# Designing a minibinder against methylated-DNA--protein-cysteine methyltransferase

An arginine projects from a helix of the target, its long, positively charged side chain conspicuous in a site rich in glycine. The target is a bacterial methylated-DNA--protein-cysteine methyltransferase, a DNA repair protein, and its designed partner is a 63-residue minibinder.

Target sequence: MTRYIATLDSPIGPLILAADAAGALTEIEFARAHAGRFFERMERAGVTLARDAARTGTAARQLDEYFAGQRRAFDLTLAPAGTPFQLRVWEELRHIPYGTTTTYGTIAKSLGQPNASRAVGLANGANPIPIVVPCHRVVGSTGALTGFGGGLDIKAALLALESGQLGWLGLLDVAHV

Starting binder sequence: MKIKRFSDGTELPIDENQEKFFKKLEEAGIEPTEDIEIDLLAGNGDPEELEKYFEYYLKLKKR

Predicted structure:
């Protein structure tokens, strides 16, 4: 299996973008904290990595526009790998509007499994394409920031960006609040 | 990989780091709410992030 990768510099640190042969986005990795884990995981899975700006270029451009506050929705073909339950959760995440949040319980109810909030949380944290699949828009029942695979500082910053908050990058220094 | 049974009877896979942090909550006298449990599950076993969550909940406990 071959994945085509590029690194995108971003205001929240470098991002690794991965696409399949058809150019569908398969993964975004927060390289600031997790670059080594990405490469180790690919090696263990026997995945061949090829640097390719062309197959990742549309995603990189749309992410640049998103961070600039100029894009609110992504127009990208996605190919995340996961269990049937994970795929249903991630598809539901794509319906959460920019600048809004929902709860894990609300997602569980929409899937017809109102007692599955913890399983939704587990699936939300396993999202292979964060930002584009907006797992950062899911919060706890009290509105508290909760788990996010990229870290709470990035989650807070993304939510502040989407609410139009000036100085949203400053939130990257408050991960331990 | 271990299976954890939650108070509502649900059973979910957790990794060793998540298991350690559920135990740390118990030892600190923090009874996890559903939101705290979801934090630990959604963190995907990253020990650095789990430690940040633990410190955050210690601060909240003083309420």
């Amino acid at each position: 299996m071959t994945r085509y990768i590029a690194t995108l510099d971003s205001p929240i640190g470098p991002l690794i973008l991965a696409a399949d042969a058809a150019g569908a986005l398969t993964e975004i990795e927060f390289a600031r904290a997790h670059a080594g884990r990405f490469f180790e995981r690919m090696e263990r899975a026997g995945v061949t990595l090829a640097r390719d700006a062309a197959r990742t270029g549309t995603a990189a451009r749309q992410l640049d526009e998103y961070f600039a506050g100029q894009r609110r929705a992504f127009d990208l073909t996605l190919a995340p790998a996961g269990t049937p339950f994970q795929l249903r959760v991630w598809e539901e995440l794509r319906h959460i509007p920019y600048g809004t949040t929902t709860t894990y319980g609300t997602i569980a109810k929409s899937l017809g499994q109102p007692n599955a909030s913890r399983a939704v949380g587990l699936a939300n944290g396993a999202n292979p394409i964060p930002i584009v699949v907006p797992c950062h828009r899911v919060v706890g029942s009290t509105g508290a920031l909760t788990g996010f695979g990229g870290g709470l500082d990035i989650k807070a910053a993304l939510l502040a960006l989407e609410s139009g908050q000036l100085g949203w990058l400053g939130l990257l220094d408050v991960a331990h609040v | 990989m271990k299976i954890k049974r939650f108070s509502d009877g649900t059973e979910l896979p957790i990794d060793e780091n998540q298991e350690k942090f559920f135990k740390k909550l118990e030892e600190a006298g923090i009874e996890p709410t559903e939101d705290i449990e979801i934090d630990l599950l959604a963190g995907n076993g990253d020990p650095e992030e789990l430690e940040k969550y633990f410190e955050y909940y210690l601060k909240l406990k003083k309420r």

That arginine is the target's R118. At the start, binder residues F6, L12, E34, I38 and L41 lie against it, while D8, E34 and E37 form salt bridges with it. The binder's second helix also reaches the target's loop residues from G140 to G147, and its third helix meets the target near L152.

All structures and outcomes here come from computer prediction, and none is measured in the laboratory. Each mutant carries substitutions in the binder and is compared with the current lead, the best design so far, from which it is made.

1. Q: Suppose L41→V and A42→F enter the second helix together. What happens to binding? A: Predicted binding falls sharply. In the starting design, L41 rests on the target's R118 and L122, and A42 sits against its G121 and G147. The mutant cannot be placed on the target with confidence. Phenylalanine may be too bulky for so close an approach, or valine too short to stand in for leucine, but the pair does not separate these effects. The starting design remains the current lead.

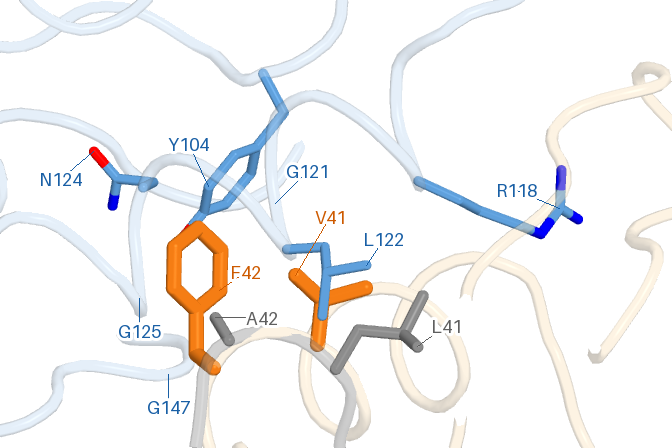
L41→V and A42→F are laid onto the earlier design's pose near target R118, G121, L122 and G147, with old side chains gray, new ones orange and target residues blue. Each close-up shows one of several predicted models, with close polar atoms joined by dashes; the description keeps to bonds found in a majority of the models.

2. Q: How would you summarise the consequence of D39→E? A: Computed binding is essentially unaltered. D39, in the second helix, touches the target's T146 and hydrogen-bonds to the backbone of its G147. The longer glutamate keeps the charge and the T146 contact but loses the hydrogen bond, apparently at little cost. The substitution is not kept.

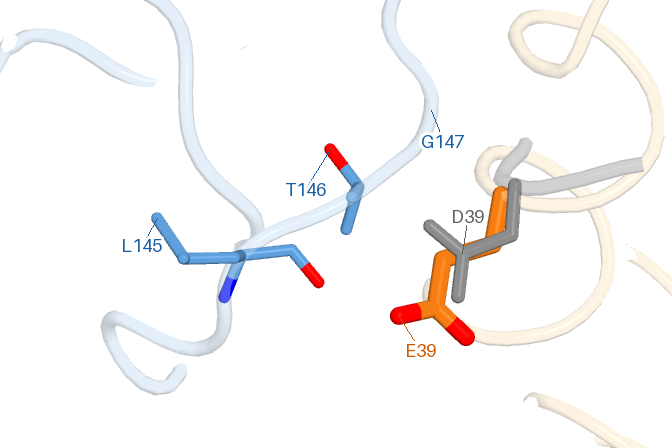
D39→E is shown beside target L145, T146 and G147.

3. Q: Would you expect D39→S to loosen the binder's hold? A: No, it is predicted to tighten it. Serine meets the target's T146 and bonds to the G147 backbone just as aspartate does, while elsewhere the binder's E34 loses its salt bridge to target R118. These contacts do not explain the gain, though a small, neutral side chain may suit this loop better than either acid. The mutant becomes the current lead.

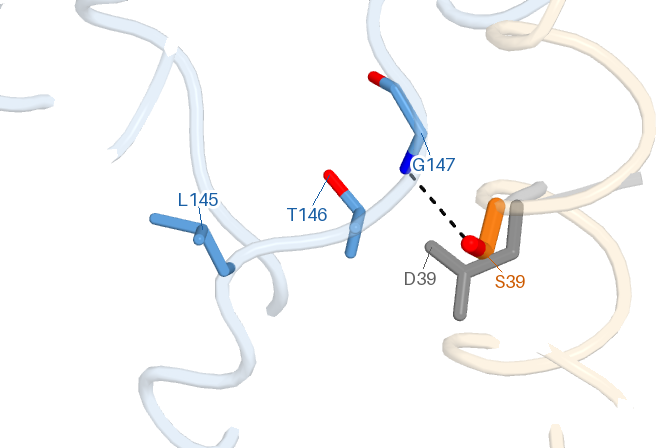
D39→S is shown beside target L145, T146 and G147.

4. Q: Is S7→Q harmful or helpful? A: Neither, according to the prediction. S7 lies in a binder loop and only grazes the target's R118, and glutamine finds no lasting contact despite its longer reach. With little at stake for either side chain, S7 stays.

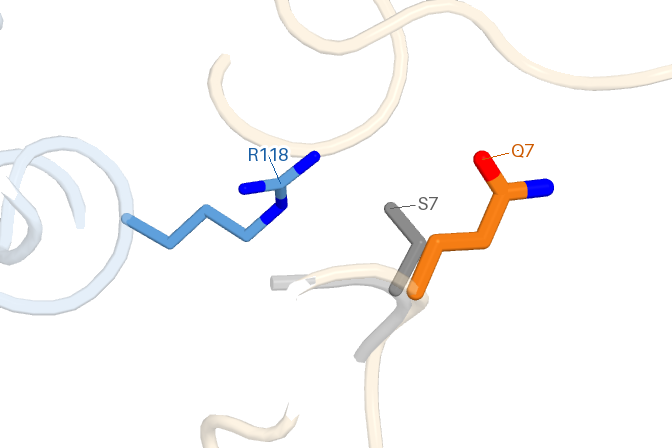
S7→Q appears with target R118.

5. Q: Relative to the current lead, is the I38→D mutant a tighter or a looser binder? A: Far looser, as modelled. I38 extends from the second helix onto the target's Y104, S117 and R118, and with aspartate there no reliable bound arrangement emerges. The likely cost is the loss of hydrophobic packing, compounded by a charge placed where water has limited access. I38 is retained.

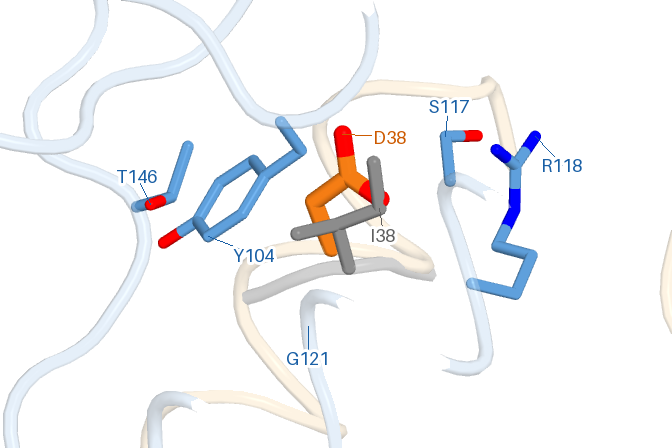
I38→D is drawn among target Y104, S117, R118, G121 and T146.

6. Q: Is E37→T a gain-of-affinity substitution? A: No, it greatly reduces predicted affinity. E37, also in the second helix, forms a salt bridge with the target's R118, whereas the mutant's position on the target is uncertain. Threonine has neither the charge nor the reach for that pairing, and its branching near the backbone may also weaken the helix. E37 stays.

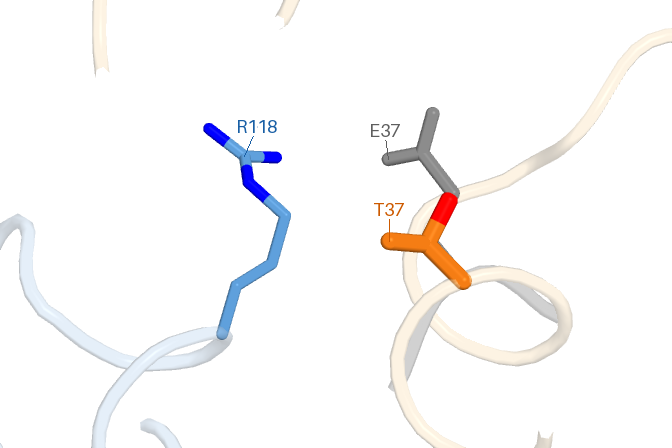
E37→T appears with target R118.

7. Q: Suppose Y53→A is introduced in the third helix. What happens to binding? A: Predicted binding stays about where it is. Y53 lies against the target's G147 and L152, while alanine makes no persistent contact. Losing a whole aromatic ring so cheaply suggests that tyrosine brings little net benefit here. The current lead keeps Y53.

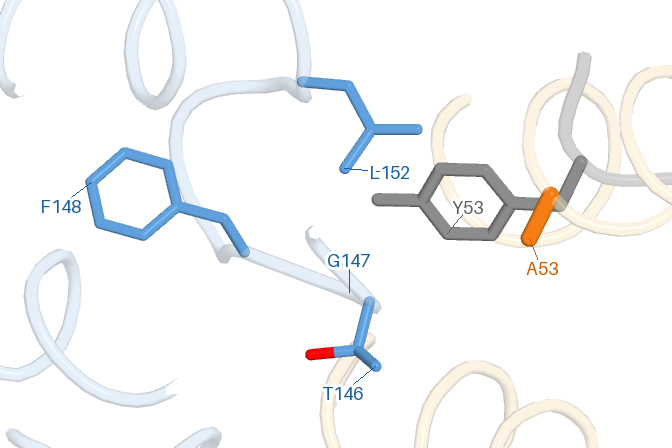
Y53→A is shown near target T146, G147, F148 and L152.

8. Q: What is the binding consequence of G43→S together with Y56→M? A: Enhanced binding is predicted. G43, in the second helix, brushes the target's G147 and F148, and serine extends that faint contact to G149. Position 56, in the third helix, has no stable contact with the target before or after. Serine might steady the helix, or methionine might improve the binder's own packing, but the contacts offer little explanation and neither substitution can be credited alone. Both pass into the current lead.

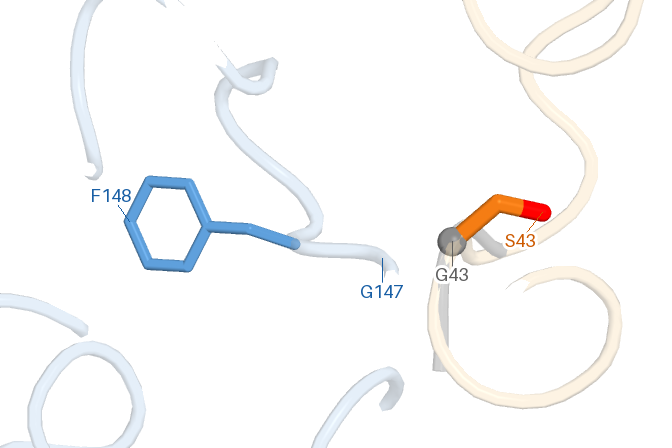
G43→S is shown beside target G147 and F148.

9. Q: Would you expect Y53→L to loosen the hold on the target? A: No, the modelled hold tightens. In the current lead, Y53 touches the target's T146, G147 and L152 and hydrogen-bonds to the backbone of T146 and G147. Leucine keeps only the L152 contact, while the binder's N44 gains a hydrogen bond to the backbone of target G125. Since alanine merely matches tyrosine, leucine may offer useful nonpolar contact without the ring's bulk, letting the binder settle differently. L53 is carried forward.

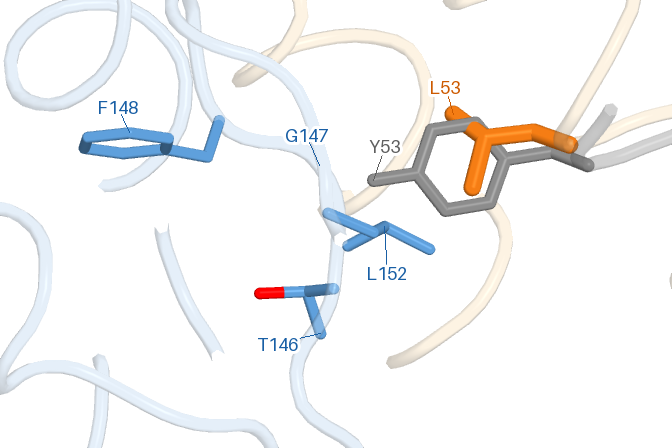
Y53→L is shown near target T146, G147, F148 and L152.

10. Q: Is A42→S harmful or helpful? A: Apparently neither, as computed. A42 rests on the target's G147, whereas serine rests on its G121 and hydrogen-bonds to the G147 backbone. The new bond may only repay the cost of drawing a hydroxyl out of water. Alanine stays in the current lead.

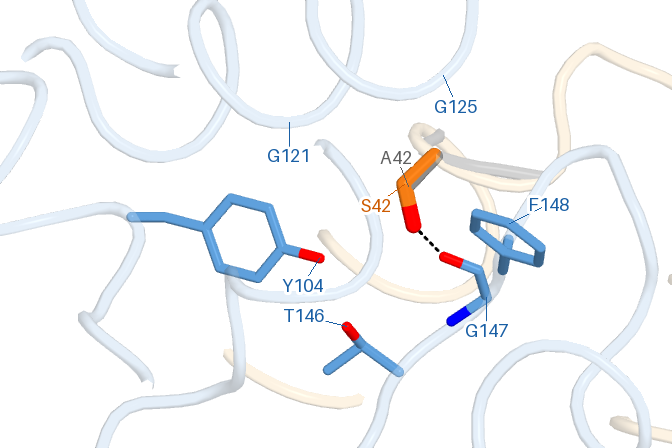
A42→S is drawn among target Y104, G121, G125 and G147.

11. Q: Compared with the current lead, does the D35→R mutant bind more tightly or more loosely? A: Much more loosely, by prediction. D35, early in the second helix, sits against the target's G140 and hydrogen-bonds to both backbone and side chains of S141 and T142. A short carboxylate is well suited to such a cluster of amide and hydroxyl donors. Arginine, long, positive and itself a donor, presumably cannot fill that role, and the mutant yields no trustworthy complex. D35 is retained.

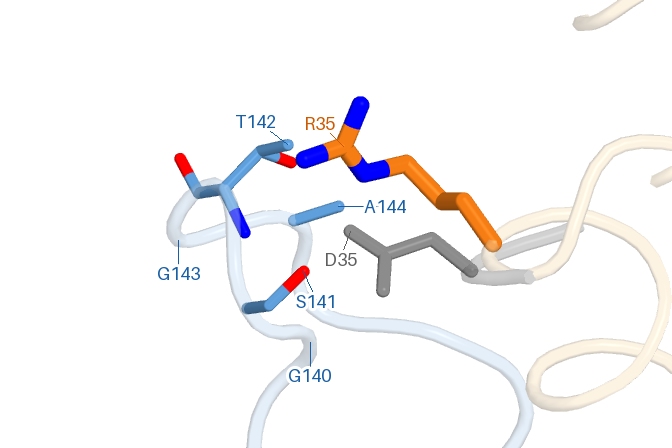
D35→R is laid onto the earlier design's pose beside target G140, S141 and T142.

12. Q: Does N44→Q bring a gain in affinity? A: No, it lowers the expected affinity. N44, in the loop after the second helix, touches the target's G125 and hydrogen-bonds to that residue's backbone, while its own backbone bonds to target R37. Glutamine touches target G125 and A126 but trades those bonds for one to the backbone of target L122. The amide group is the same, so the extra length is the probable problem. N44 stays.

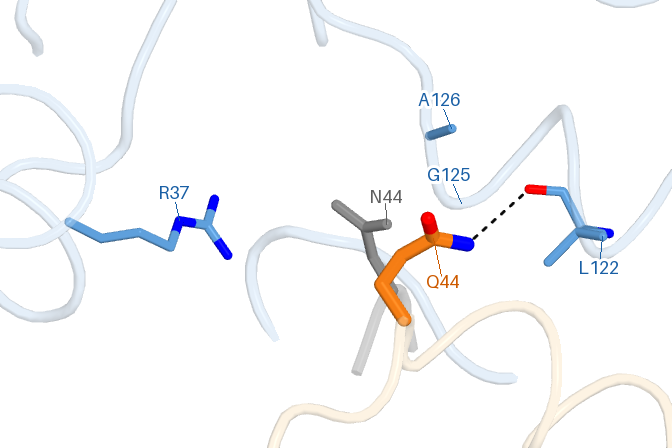
N44→Q appears with target R37, L122, G125 and A126.

13. Q: If A42→I is introduced, what happens to binding? A: Modelled binding decreases. Isoleucine keeps alanine's contact with the target's G147 and adds Y104 and G125. Elsewhere, the binder's S7 gains a hydrogen bond to target R118, and D8 leans on target N115 and R118. However, binder L12 and P13 part from target A119 and L122 respectively, and binder E34 loses its hydrogen bond to target S117. Given that serine is tolerated, the larger side chain seems to shift the binder in its seat. A42 is retained.

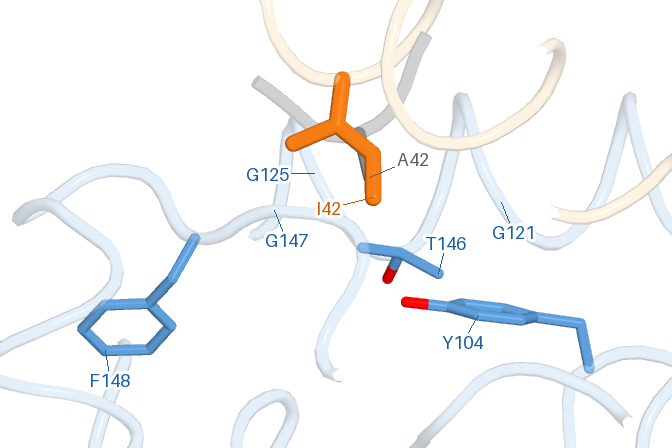
A42→I is drawn among target Y104, G121, G125 and G147.

14. Q: How would you sum up the effect of I38→M? A: Reduced binding is predicted. Methionine keeps isoleucine's contacts with the target's Y104, S117 and R118 and also reaches T146. The binder's S7, D8 and E34 gain interactions with R118, but P13 loses target L122, E34 loses its bond to target S117, and D35 lifts off target G140. Hydrophobic character alone appears insufficient, and isoleucine's compact, branched shape may matter too. The current lead is unchanged.

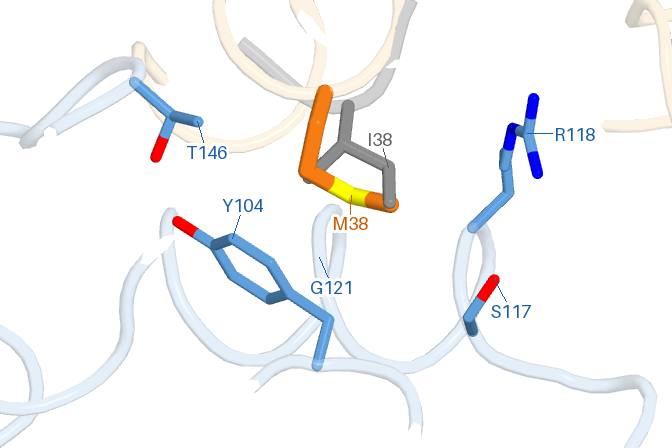
I38→M is drawn among target Y104, S117, R118, G121 and T146.

15. Q: Would you expect N44→M to loosen the binder's hold? A: Yes, the computed hold loosens. Methionine lies across the target's L122, G125 and A126, and the binder's D8 gains packing against target R118, but the hydrogen bonds to target R37 and G125 disappear. Glutamine loses the same bonds, which suggests they are worth more than the added surface contact. N44 remains.

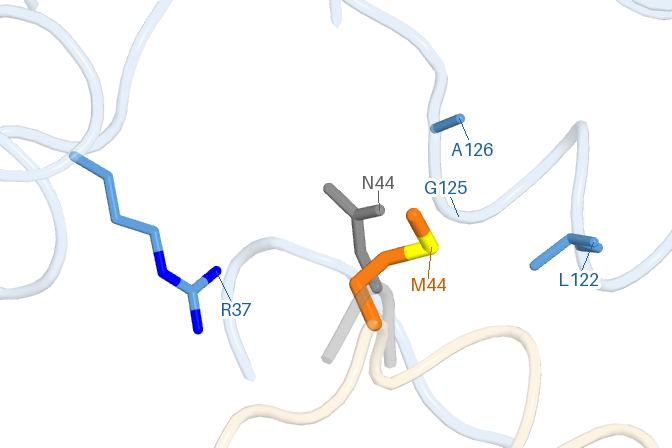
N44→M appears with target R37, L122, G125 and A126.

16. Q: Is D35→P harmful or helpful? A: Very harmful, the prediction indicates. Proline cannot reproduce aspartate's hydrogen bonds to the target's S141 and T142, and no convincing placement is found for the mutant. Its ring may also constrain the binder's backbone, but the similar result with arginine points to the lost bonds as a shared cause. D35 stays.

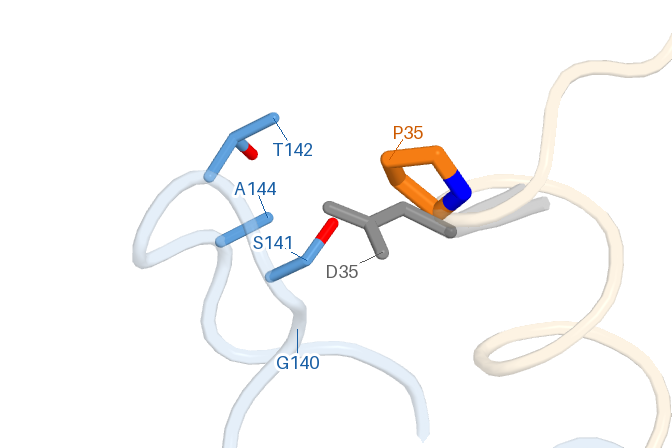
D35→P is shown beside target G140, S141, T142 and A144.

17. Q: Relative to the current lead, is the E49→Q mutant tighter or looser? A: Neither; its predicted affinity is about the same. E49, in the third helix, touches the target's G151. Glutamine keeps that contact, adds target G147 and F148, and hydrogen-bonds to the F148 backbone. The contacts do not reveal why these additions bring no benefit, and the substitution is not adopted.

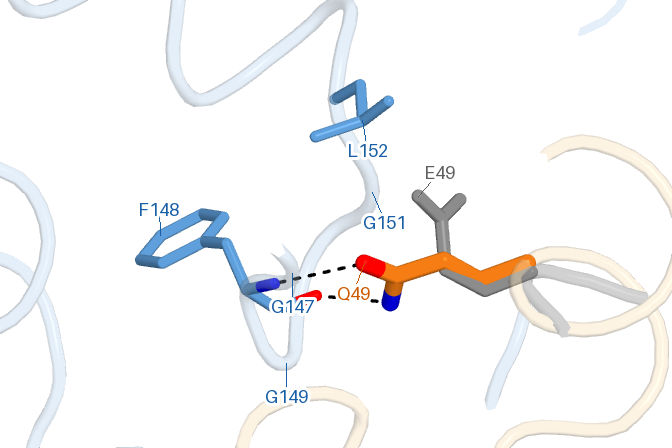
E49→Q is shown near target G147, F148, G149, G151 and L152.

The best design overall is mutant 9, which carries D39→S, G43→S, Y53→L and Y56→M. It is predicted to bind far better than the starting design, with a confidently modelled interface.

Final binder sequence: MKIKRFSDGTELPIDENQEKFFKKLEEAGIEPTEDIEISLLASNGDPEELEKLFEMYLKLKKR

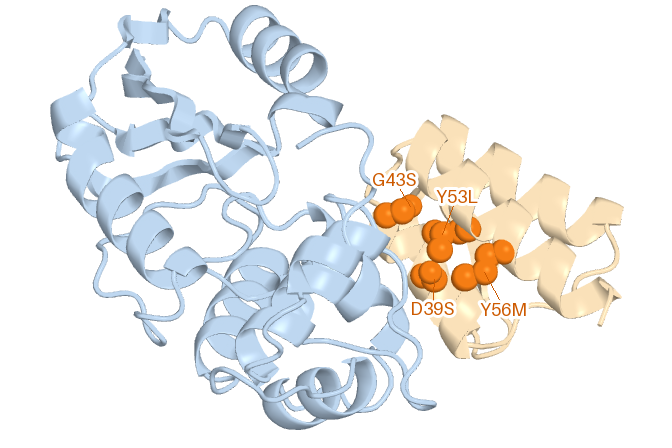
The whole final complex is shown with the target pale blue, the binder pale orange and the side chains that differ from the start as orange spheres.

Against this target, the predictions favor an interface carried by the binder's second helix and the loop after it. They favor aspartate at 35 for hydrogen bonds to target S141 and T142, glutamate at 37 to pair with target R118, and isoleucine at 38 against target Y104, S117 and R118. Asparagine at 44 supplies a short polar side chain for the backbone of target G125. The binder's F6, L12, P13 and L41 provide nonpolar cover around target R118 and L122, although none is tested alone.

Along the target's glycine-rich surface, the predictions favor modest side chains: serine over an acid at 39, alanine or serine at 42, and leucine over tyrosine or alanine at 53, facing target L152. The binder's S43 and M56 are supported only as a pair, while positions 7 and 49 accept glutamine without benefit.

The changes to avoid, on these predictions, are removing the acids at 35 and 37, putting a negative charge or a longer chain at 38, adding bulk at 42 and lengthening the side chain at 44. Several mutants gain local contacts and still fare worse, so judge each new contact alongside what it displaces across the rest of the interface.